The target is dihydrofolate reductase: MIVTIIAAMAGNRVIGKEGAMPWHLPDDLARFKAITMGHPVVMGRKTFESIGRPLPGRLNIVLTRQAGYAPSGVTVARTLAEALILAGTAGEVFICGGGEVYREALPLADRIHLTVIHRAYGGDTTFPELPADFEETCREHGEGKPPHSFITFERRRGSTP

The starting binder: DSDYYYVEVDANNLDDDADYLLLKVAYDGEAYVYRIPRGSSKTIEIPESAKDPFVYYYDNNEDPEDPTYYDLDDIDEDDDYVRIYRRR

The two are predicted to dock like this:
């Protein structure tokens, strides 16, 4: 199973404030949907609540330790390890935030799809620094405002079996 | 100056079996999320001096990845669920 982080961050690495994003990028939303459709998505409770409903066509796994949390249409996991088990035999699972979930997933991730908004924003949550064994494999210019780029990182395949 | 844009949100006449409207309001690099239950309404004030103001929304049966969106510089005030106006 491939573990992929998918995220958007400001130029100063801010990823949001209390689960809310101060930008609106329709091409990024469309890209997120196209990449994740038909795959399990894993997110923290605050991220799920900011979306407000399960993402259609995807197995939604919400990470929380909150007792009794059981919104309609989602699967709840208490740990990332449990979430990955619940993803089952999927070929790829997407880690969709927020910041604590990204930090926890980063050691396990094979790939990162990262949108970088070329503007600084205020916020209390940042995207973690990438481990040294990730390399950029693709970069595309996004359309619209604010200016942004879509960057793909892959974990280097230099290790011997 | 106390001049404001007003985002008036009316969830009294949602068109289907939607239970609420999710409204996201952003300005001055900040974002706020409001859940507005069917049968209620809310007015949010945005200072006219605010930078980069926009709103977007969807109900709980709509696609959250294709929301209705308004940039305040490109306002269409006739939307059924969101009304933006200036009050002195």
């Amino acid at each position: 199973m491939i573990v992929t982080i998918i995220a958007a961050m400001a130029g100063n690495r801010v990823i949001g404030k209390e689960g809310a994003m101060p930008w609106h990028l329709p091409d990024d939303l469309a890209r997120f949907k196209a990449i994740t459709m038909g795959h399990p998505v894993v997110m923290g409770r605050k991220t799920f609540e900011s979306i407000g409903r399960p993402l259609p066509g995807r197995l939604n796994i919400v990470l929380t330790r909150q007792a009794g949390y059981a919104p309609s249409g989602v699967t709840v996991a208490r740990t990332l390890a449990e979430a990955l088990i619940l993803a089952g035999t999927a070929g790829e699972v997407f880690i969709c935030g927020g910041g604590e979930v990204y930090r926890e997933a980063l050691p396990l991730a094979d790939r990162i799809h990262l949108t970088v908004i070329h503007r600084a924003y205020g916020g209390d949550t940042t995207f973690p620094e990438l481990p040294a064994d990730f390399e950029e494999t693709c970069r595309e210019h996004g359309e619209g405002k604010p200016p942004h780029s879509f960057i793909t990182f892959e974990r280097r395949r230099g290790s011997t079996p | 100056d106390s001049d404001y844009y007003y985002v008036e949100v009316d969830a009294n006449n949602l068109d289907d079996d939607a239970d609420y409207l999710l409204l996201k309001v952003a300005y001055d690099g900040e974002a706020y999320v409001y859940r507005i239950p069917r049968g209620s309404s809310k007015t949010i004030e945005i200072p006219e001096s605010a930078k980069d103001p926009f709103v977007y929304y969807y109900d709980n049966n709509e696609d959250p990845e294709d929301p209705t969106y308004y940039d305040l510089d490109d306002i269409d005030e006739d939307d059924d669920y969101v009304r933006i106006y200036r009050r002195r």

All structures, and every verdict on whether binding rose, fell or held steady, were computed rather than measured.

## Mutant 1: E65Y

E65Y lowered predicted affinity relative to the starting design, the first incumbent. In a binder loop, the glutamate had rested against target F32 and K33 and formed a salt bridge with target R58. Tyrosine lay against target L29, F32 and L55 instead. Binder D63 picked up the bridge to R58, but the rearrangement apparently did not compensate.

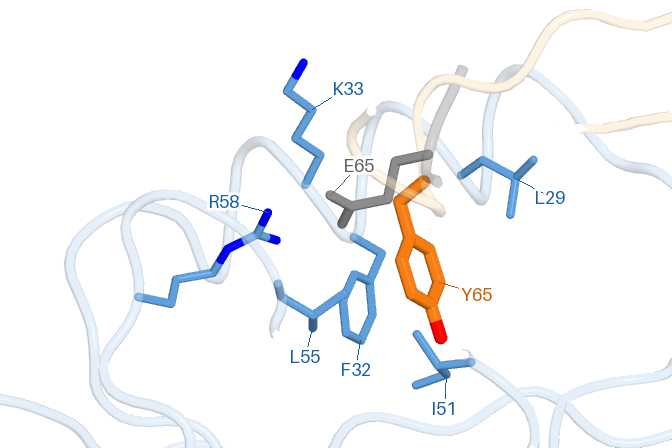
E65Y, with the old side chain in gray, the new one in orange, and target L29, F32, K33, L55 and R58 in blue. Each close-up shows one of several predicted models, with close polar atoms joined by dashes; a bond that most other predictions lack is treated as absent in the text.

## Mutant 2: N61M

N61M left predicted affinity about the same. This binder loop residue hydrogen-bonded to target R53 through its backbone, which methionine did too, so the side chain probably mattered little. The substitution was not kept.

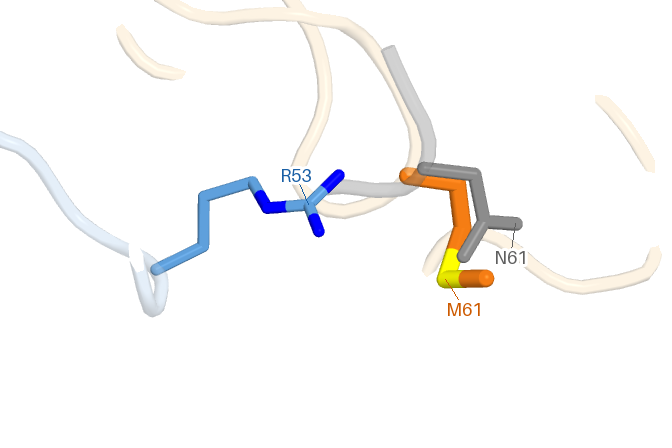
N61M beside target R53.

## Mutant 3: F54M

The F54M mutant was predicted to bind worse. On binder strand 5, phenylalanine had covered target P22, W23 and H24, whereas methionine reached only the last two. A broad aromatic ring may fit this target loop better, since proline stacks well against such rings.

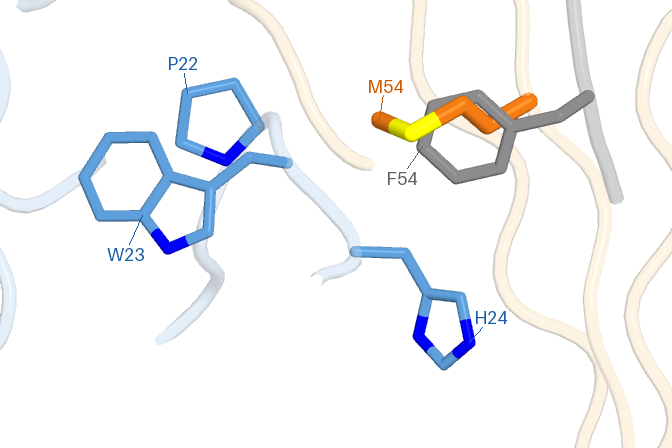
F54M with target P22, W23 and H24.

## Mutant 4: R35M

R35M made no real difference to predicted binding and was set aside. Neither residue at this site on binder strand 3 kept a lasting contact with the target, which may be why removing the charge was tolerated.

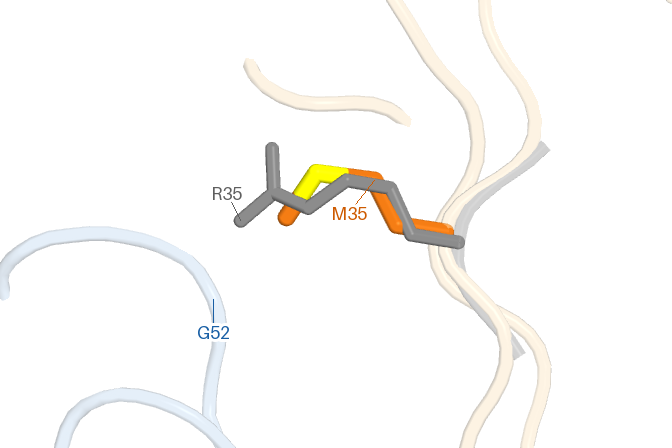
R35M near target G52.

## Mutant 5: V33I/E65Y

By the model, V33I/E65Y was less likely to bind. On binder strand 3, valine had only grazed target A20 and S50, and isoleucine settled against S50. Tyrosine repeated its earlier shift, while the bonds from binder N61 to target R53 and from binder D63 to target K33 disappeared. E65Y had been unfavorable alone, and V33I did not rescue it.

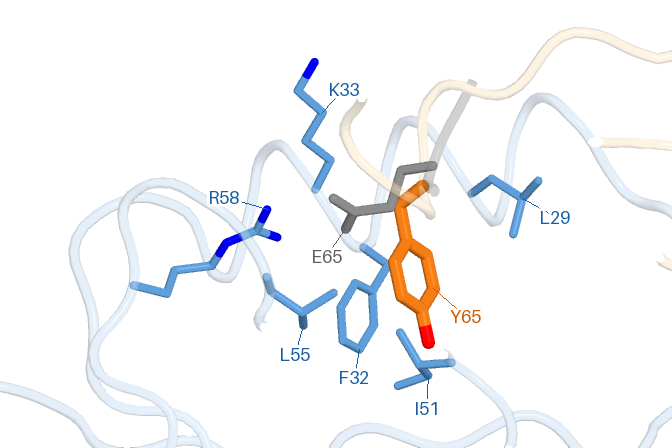
E65Y among target L29, F32, K33, L55 and R58.

## Mutant 6: K24S

Predicted affinity fell with K24S. Lysine had reached from binder strand 2 to hydrogen-bond with the backbone of target S50. Serine made no stable contact, probably because it is too short to span the gap.

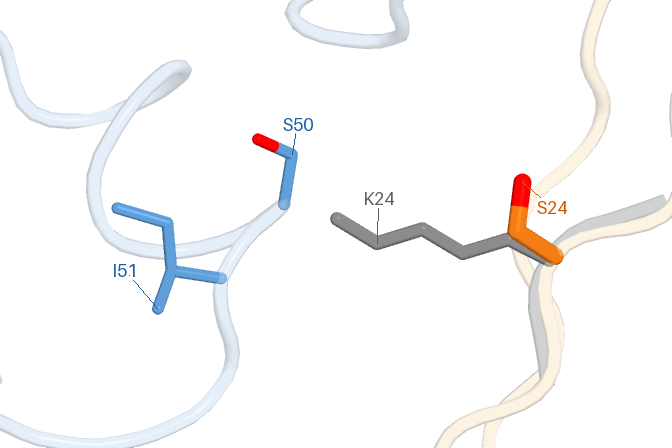
K24S with target S50 and I51.

## Mutant 7: D63E

D63E was predicted to bind far worse. The aspartate, in a binder loop, had formed a salt bridge with target K33, and the mutant could not be placed reliably on the target. Glutamate keeps the charge but adds a methylene group, which suggests that reach and loop geometry matter here.

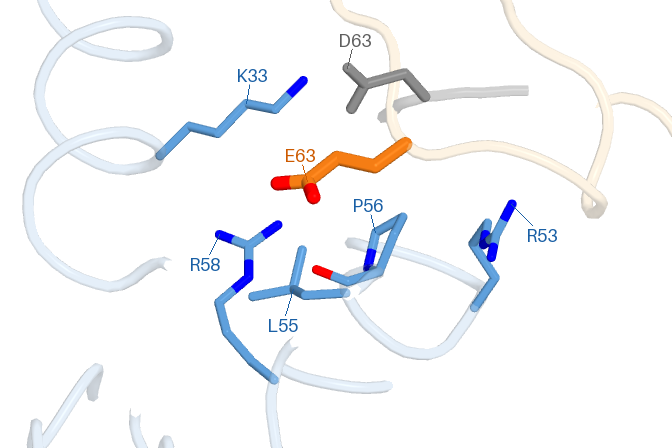
D63E laid onto the earlier design's pose, with target K33, R53, L55, P56 and R58.

## Mutant 8: E65S

With E65S, predicted affinity was lower. Serine touched target L29 and K33 but gave up the glutamate's contact with target F32 and its bridge to target R58. Added packing by binder D63 and P67 apparently could not make up for the shorter side chain.

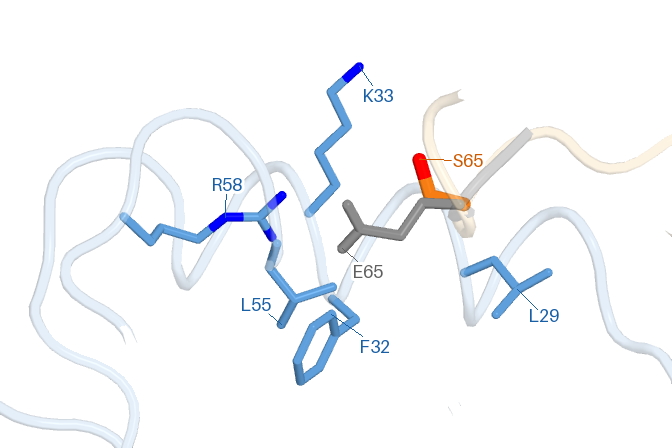
E65S with target L29, F32, K33 and R58.

## Mutant 9: L22M

L22M raised predicted affinity and became the incumbent. On binder strand 2, leucine had lain against target I51 and G52. Methionine touched only G52 here, although later models of the same design also showed it against I51. The backbone bond from binder N61 to target R53 was lost. These contacts do not explain the gain, though a flexible, unbranched chain may fit this surface more easily.

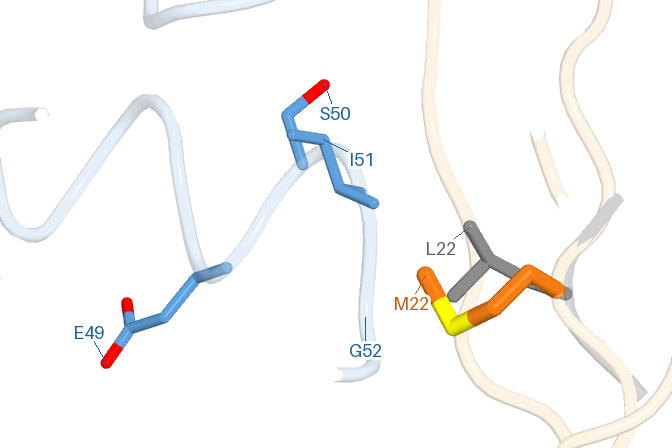
L22M beside target E49, S50, I51 and G52.

## Mutant 10: Y20Q/Y58L

Y20Q/Y58L was predicted to bind far worse than the new incumbent. Binder Y20, on strand 2, and Y58, on strand 5, had hydrogen-bonded to the backbone of target G52 and I51, respectively. Glutamine held no steady contact, and leucine, which lacks a hydroxyl, merely brushed I51. Binder V33 also left target S50, while binder K24, R35 and P64 gained contacts. Losing the tyrosine bonds is a plausible cause, but the two substitutions' shares cannot be separated.

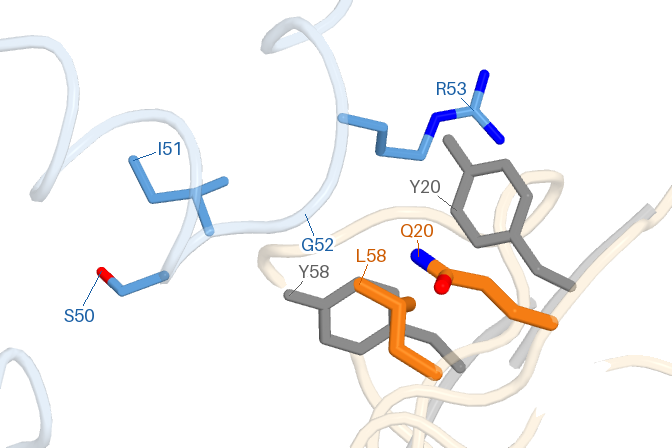
Y20Q/Y58L with target S50, I51, G52 and R53.

## Mutant 11: E30N/D63L

The model rated E30N/D63L much less likely to bind. Binder E30, on strand 3, had formed a salt bridge with target K17, as binder D63 had with target K33. Both charges were removed, and no dependable complex emerged. The earlier sensitivity of position 63 makes D63L a suspect, though neither substitution was tested alone.

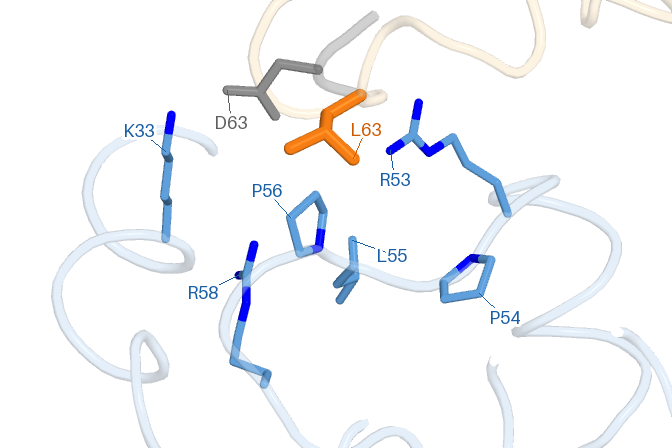
D63L with target K33, R53, P56 and R58.

## Mutant 12: D15P/Y56N

D15P/Y56N was predicted to bind better, and both substitutions joined L22M in the incumbent. On binder strand 5, tyrosine had leaned on target H24, and the smaller asparagine hydrogen-bonded to it instead. Binder K24 also gained bonds to the backbone of target M21 and W23. Binder position 15 made no lasting contact either way, though proline might stiffen its loop. The new polar bonds could explain the gain, but neither substitution can be credited alone.

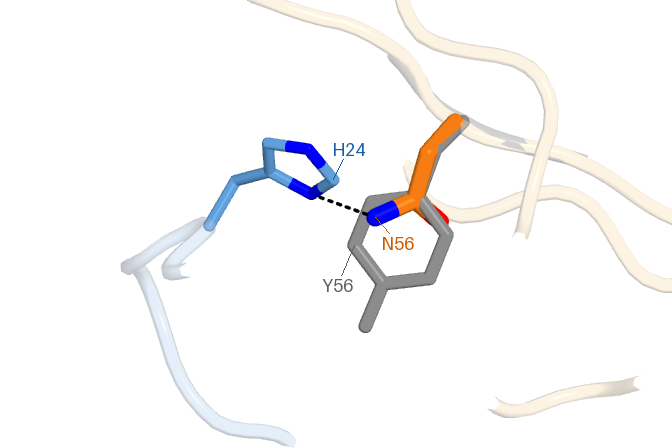
Y56N beside target H24.

## Mutant 13: M22W

M22W gave lower predicted affinity than the updated incumbent. Methionine's packing against target I51 and G52 was exchanged for a hydrogen bond from tryptophan to the backbone of target S50. The rigid indole probably fitted less well where this target helix turns into a loop.

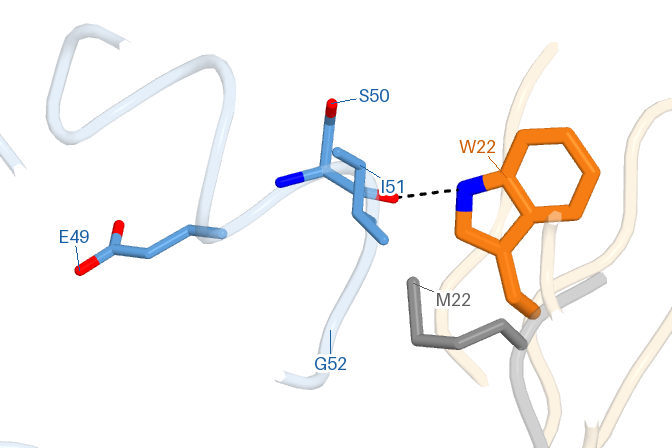
M22W with target S50, I51 and G52.

## Mutant 14: M22F/E62A

The M22F/E62A mutant was predicted to bind worse. Phenylalanine touched target G52 but not I51, while alanine preserved the binder loop's backbone bond to target R53. A poor aromatic fit would agree with M22W, but the loss of the glutamate may also have contributed.

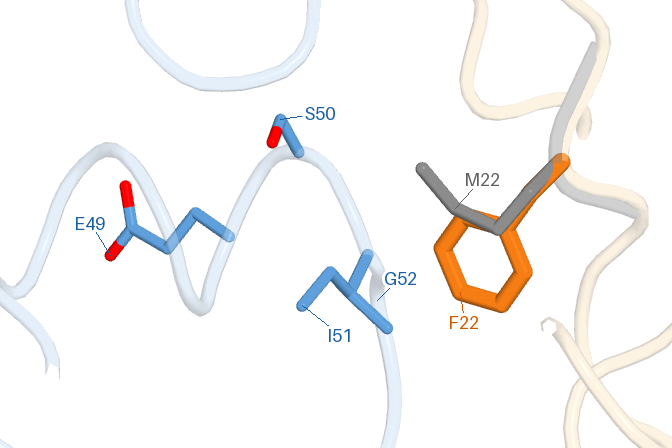
M22F near target S50, I51 and G52.

## Mutant 15: Y20Q/N60V

Predicted affinity dropped sharply with Y20Q/N60V. This time glutamine retained the tyrosine's hydrogen bond to the backbone of target G52. Valine, in a binder loop, kept the backbone bond to target R53 and added packing against it. The contacts leave the drop unexplained. Both mutants containing Y20Q fared very poorly, hinting that the ring matters, but each carried a second substitution.

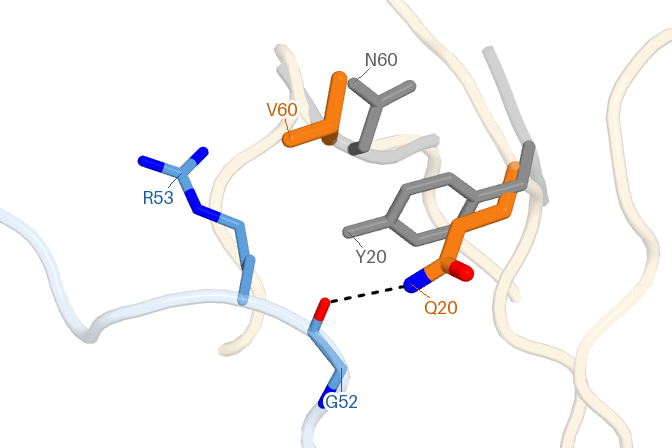
Y20Q/N60V with target G52 and R53.

## Mutant 16: E65M

E65M was predicted to bind about as well as the incumbent and was not adopted. Methionine lost the salt bridge to target R58 and a hydrogen bond to the backbone of target K33, yet lay against target L29, F32 and K33. The bridge therefore seems replaceable. Glutamate and methionine both touched F32 and K33 together, which tyrosine and serine had not, although those two were tested on the starting design.

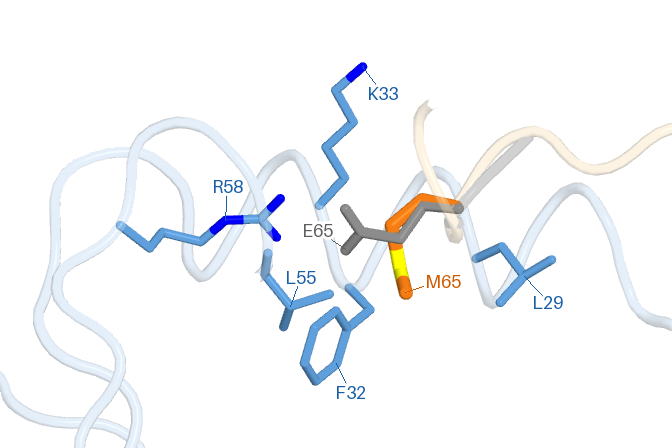
E65M among target L29, F32, K33 and R58.

## Mutant 17: E30D

Predicted affinity was essentially unchanged by E30D, so the incumbent stayed. By now binder E30 only skimmed target K17 and P22, and aspartate restored a salt bridge with K17. The bridge seemed to add little, perhaps because water competes for both charges.

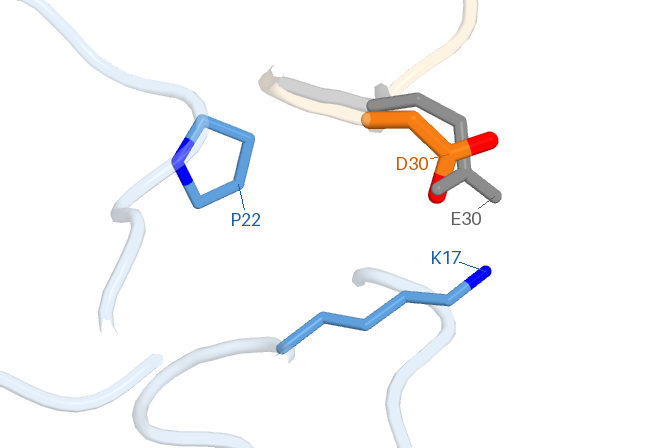
E30D with target K17 and P22.

## Mutant 18: P64L/P67D

P64L/P67D made binding far less likely, by the model. Binder P64 had nestled among target I51, R53 and P56, and binder P67 against target L29. The mutant had no trustworthy placement. These prolines may both supply nonpolar contact and hold their loop in shape, but their separate roles were not tested.

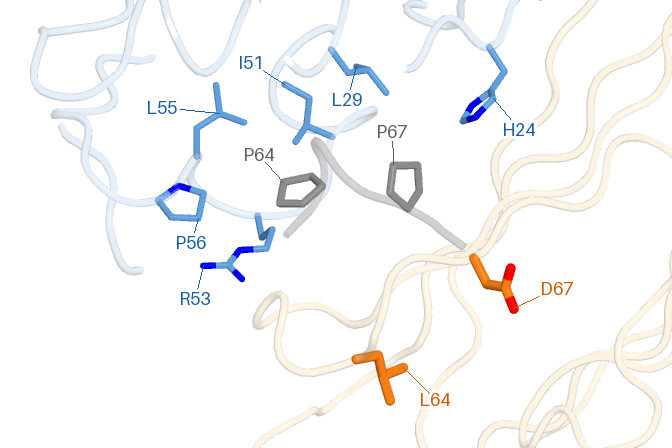
P64L/P67D laid onto the earlier design's pose, with target H24, L29, I51, R53 and P56.

## The final design

The best design carried D15P/L22M/Y56N. It was predicted to bind far better than the starting binder, and its interface was modelled with confidence.

Its sequence: DSDYYYVEVDANNLPDDADYLMLKVAYDGEAYVYRIPRGSSKTIEIPESAKDPFVNYYDNNEDPEDPTYYDLDDIDEDDDYVRIYRRR

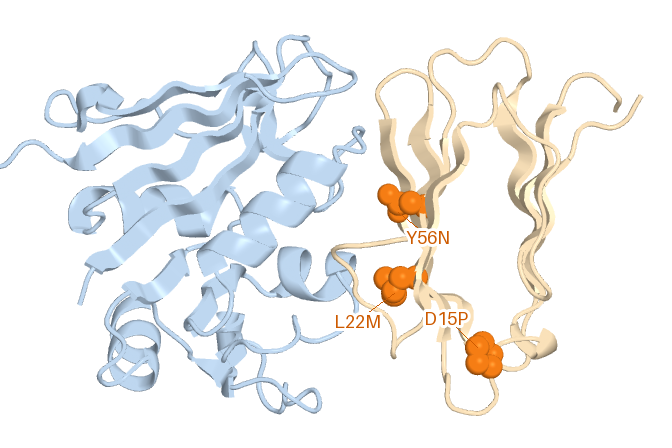
The final complex, with the target in pale blue, the binder in pale orange and the D15P/L22M/Y56N side chains as orange spheres.

## What this target wants

The predictions favor a binder whose strands meet two stretches of the target. Facing target I51 and G52, they favor flexible methionine at binder position 22, alongside tyrosines at 20 and 58 that hydrogen-bond to the target backbone. Facing target M21 through H24, they favor a long hydrogen-bond donor at binder position 24, such as lysine, and phenylalanine at 54. They also favor asparagine at binder position 56, tested only together with proline at 15.

In the binder loop, the predictions favor keeping aspartate at 63 opposite target K33, the proline pair at 64 and 67, and a long, flexible side chain at 65 that lies along target F32 and K33. Binder positions 30, 35 and 61 each tolerated a substitution without predicted benefit.

The binder changes to avoid, by the model, are aromatic rings at 22, serine at 24, methionine at 54, and tyrosine or serine at 65. The largest predicted losses came with replacing D63, even by glutamate, and with double substitutions that removed Y20 or both prolines at 64 and 67.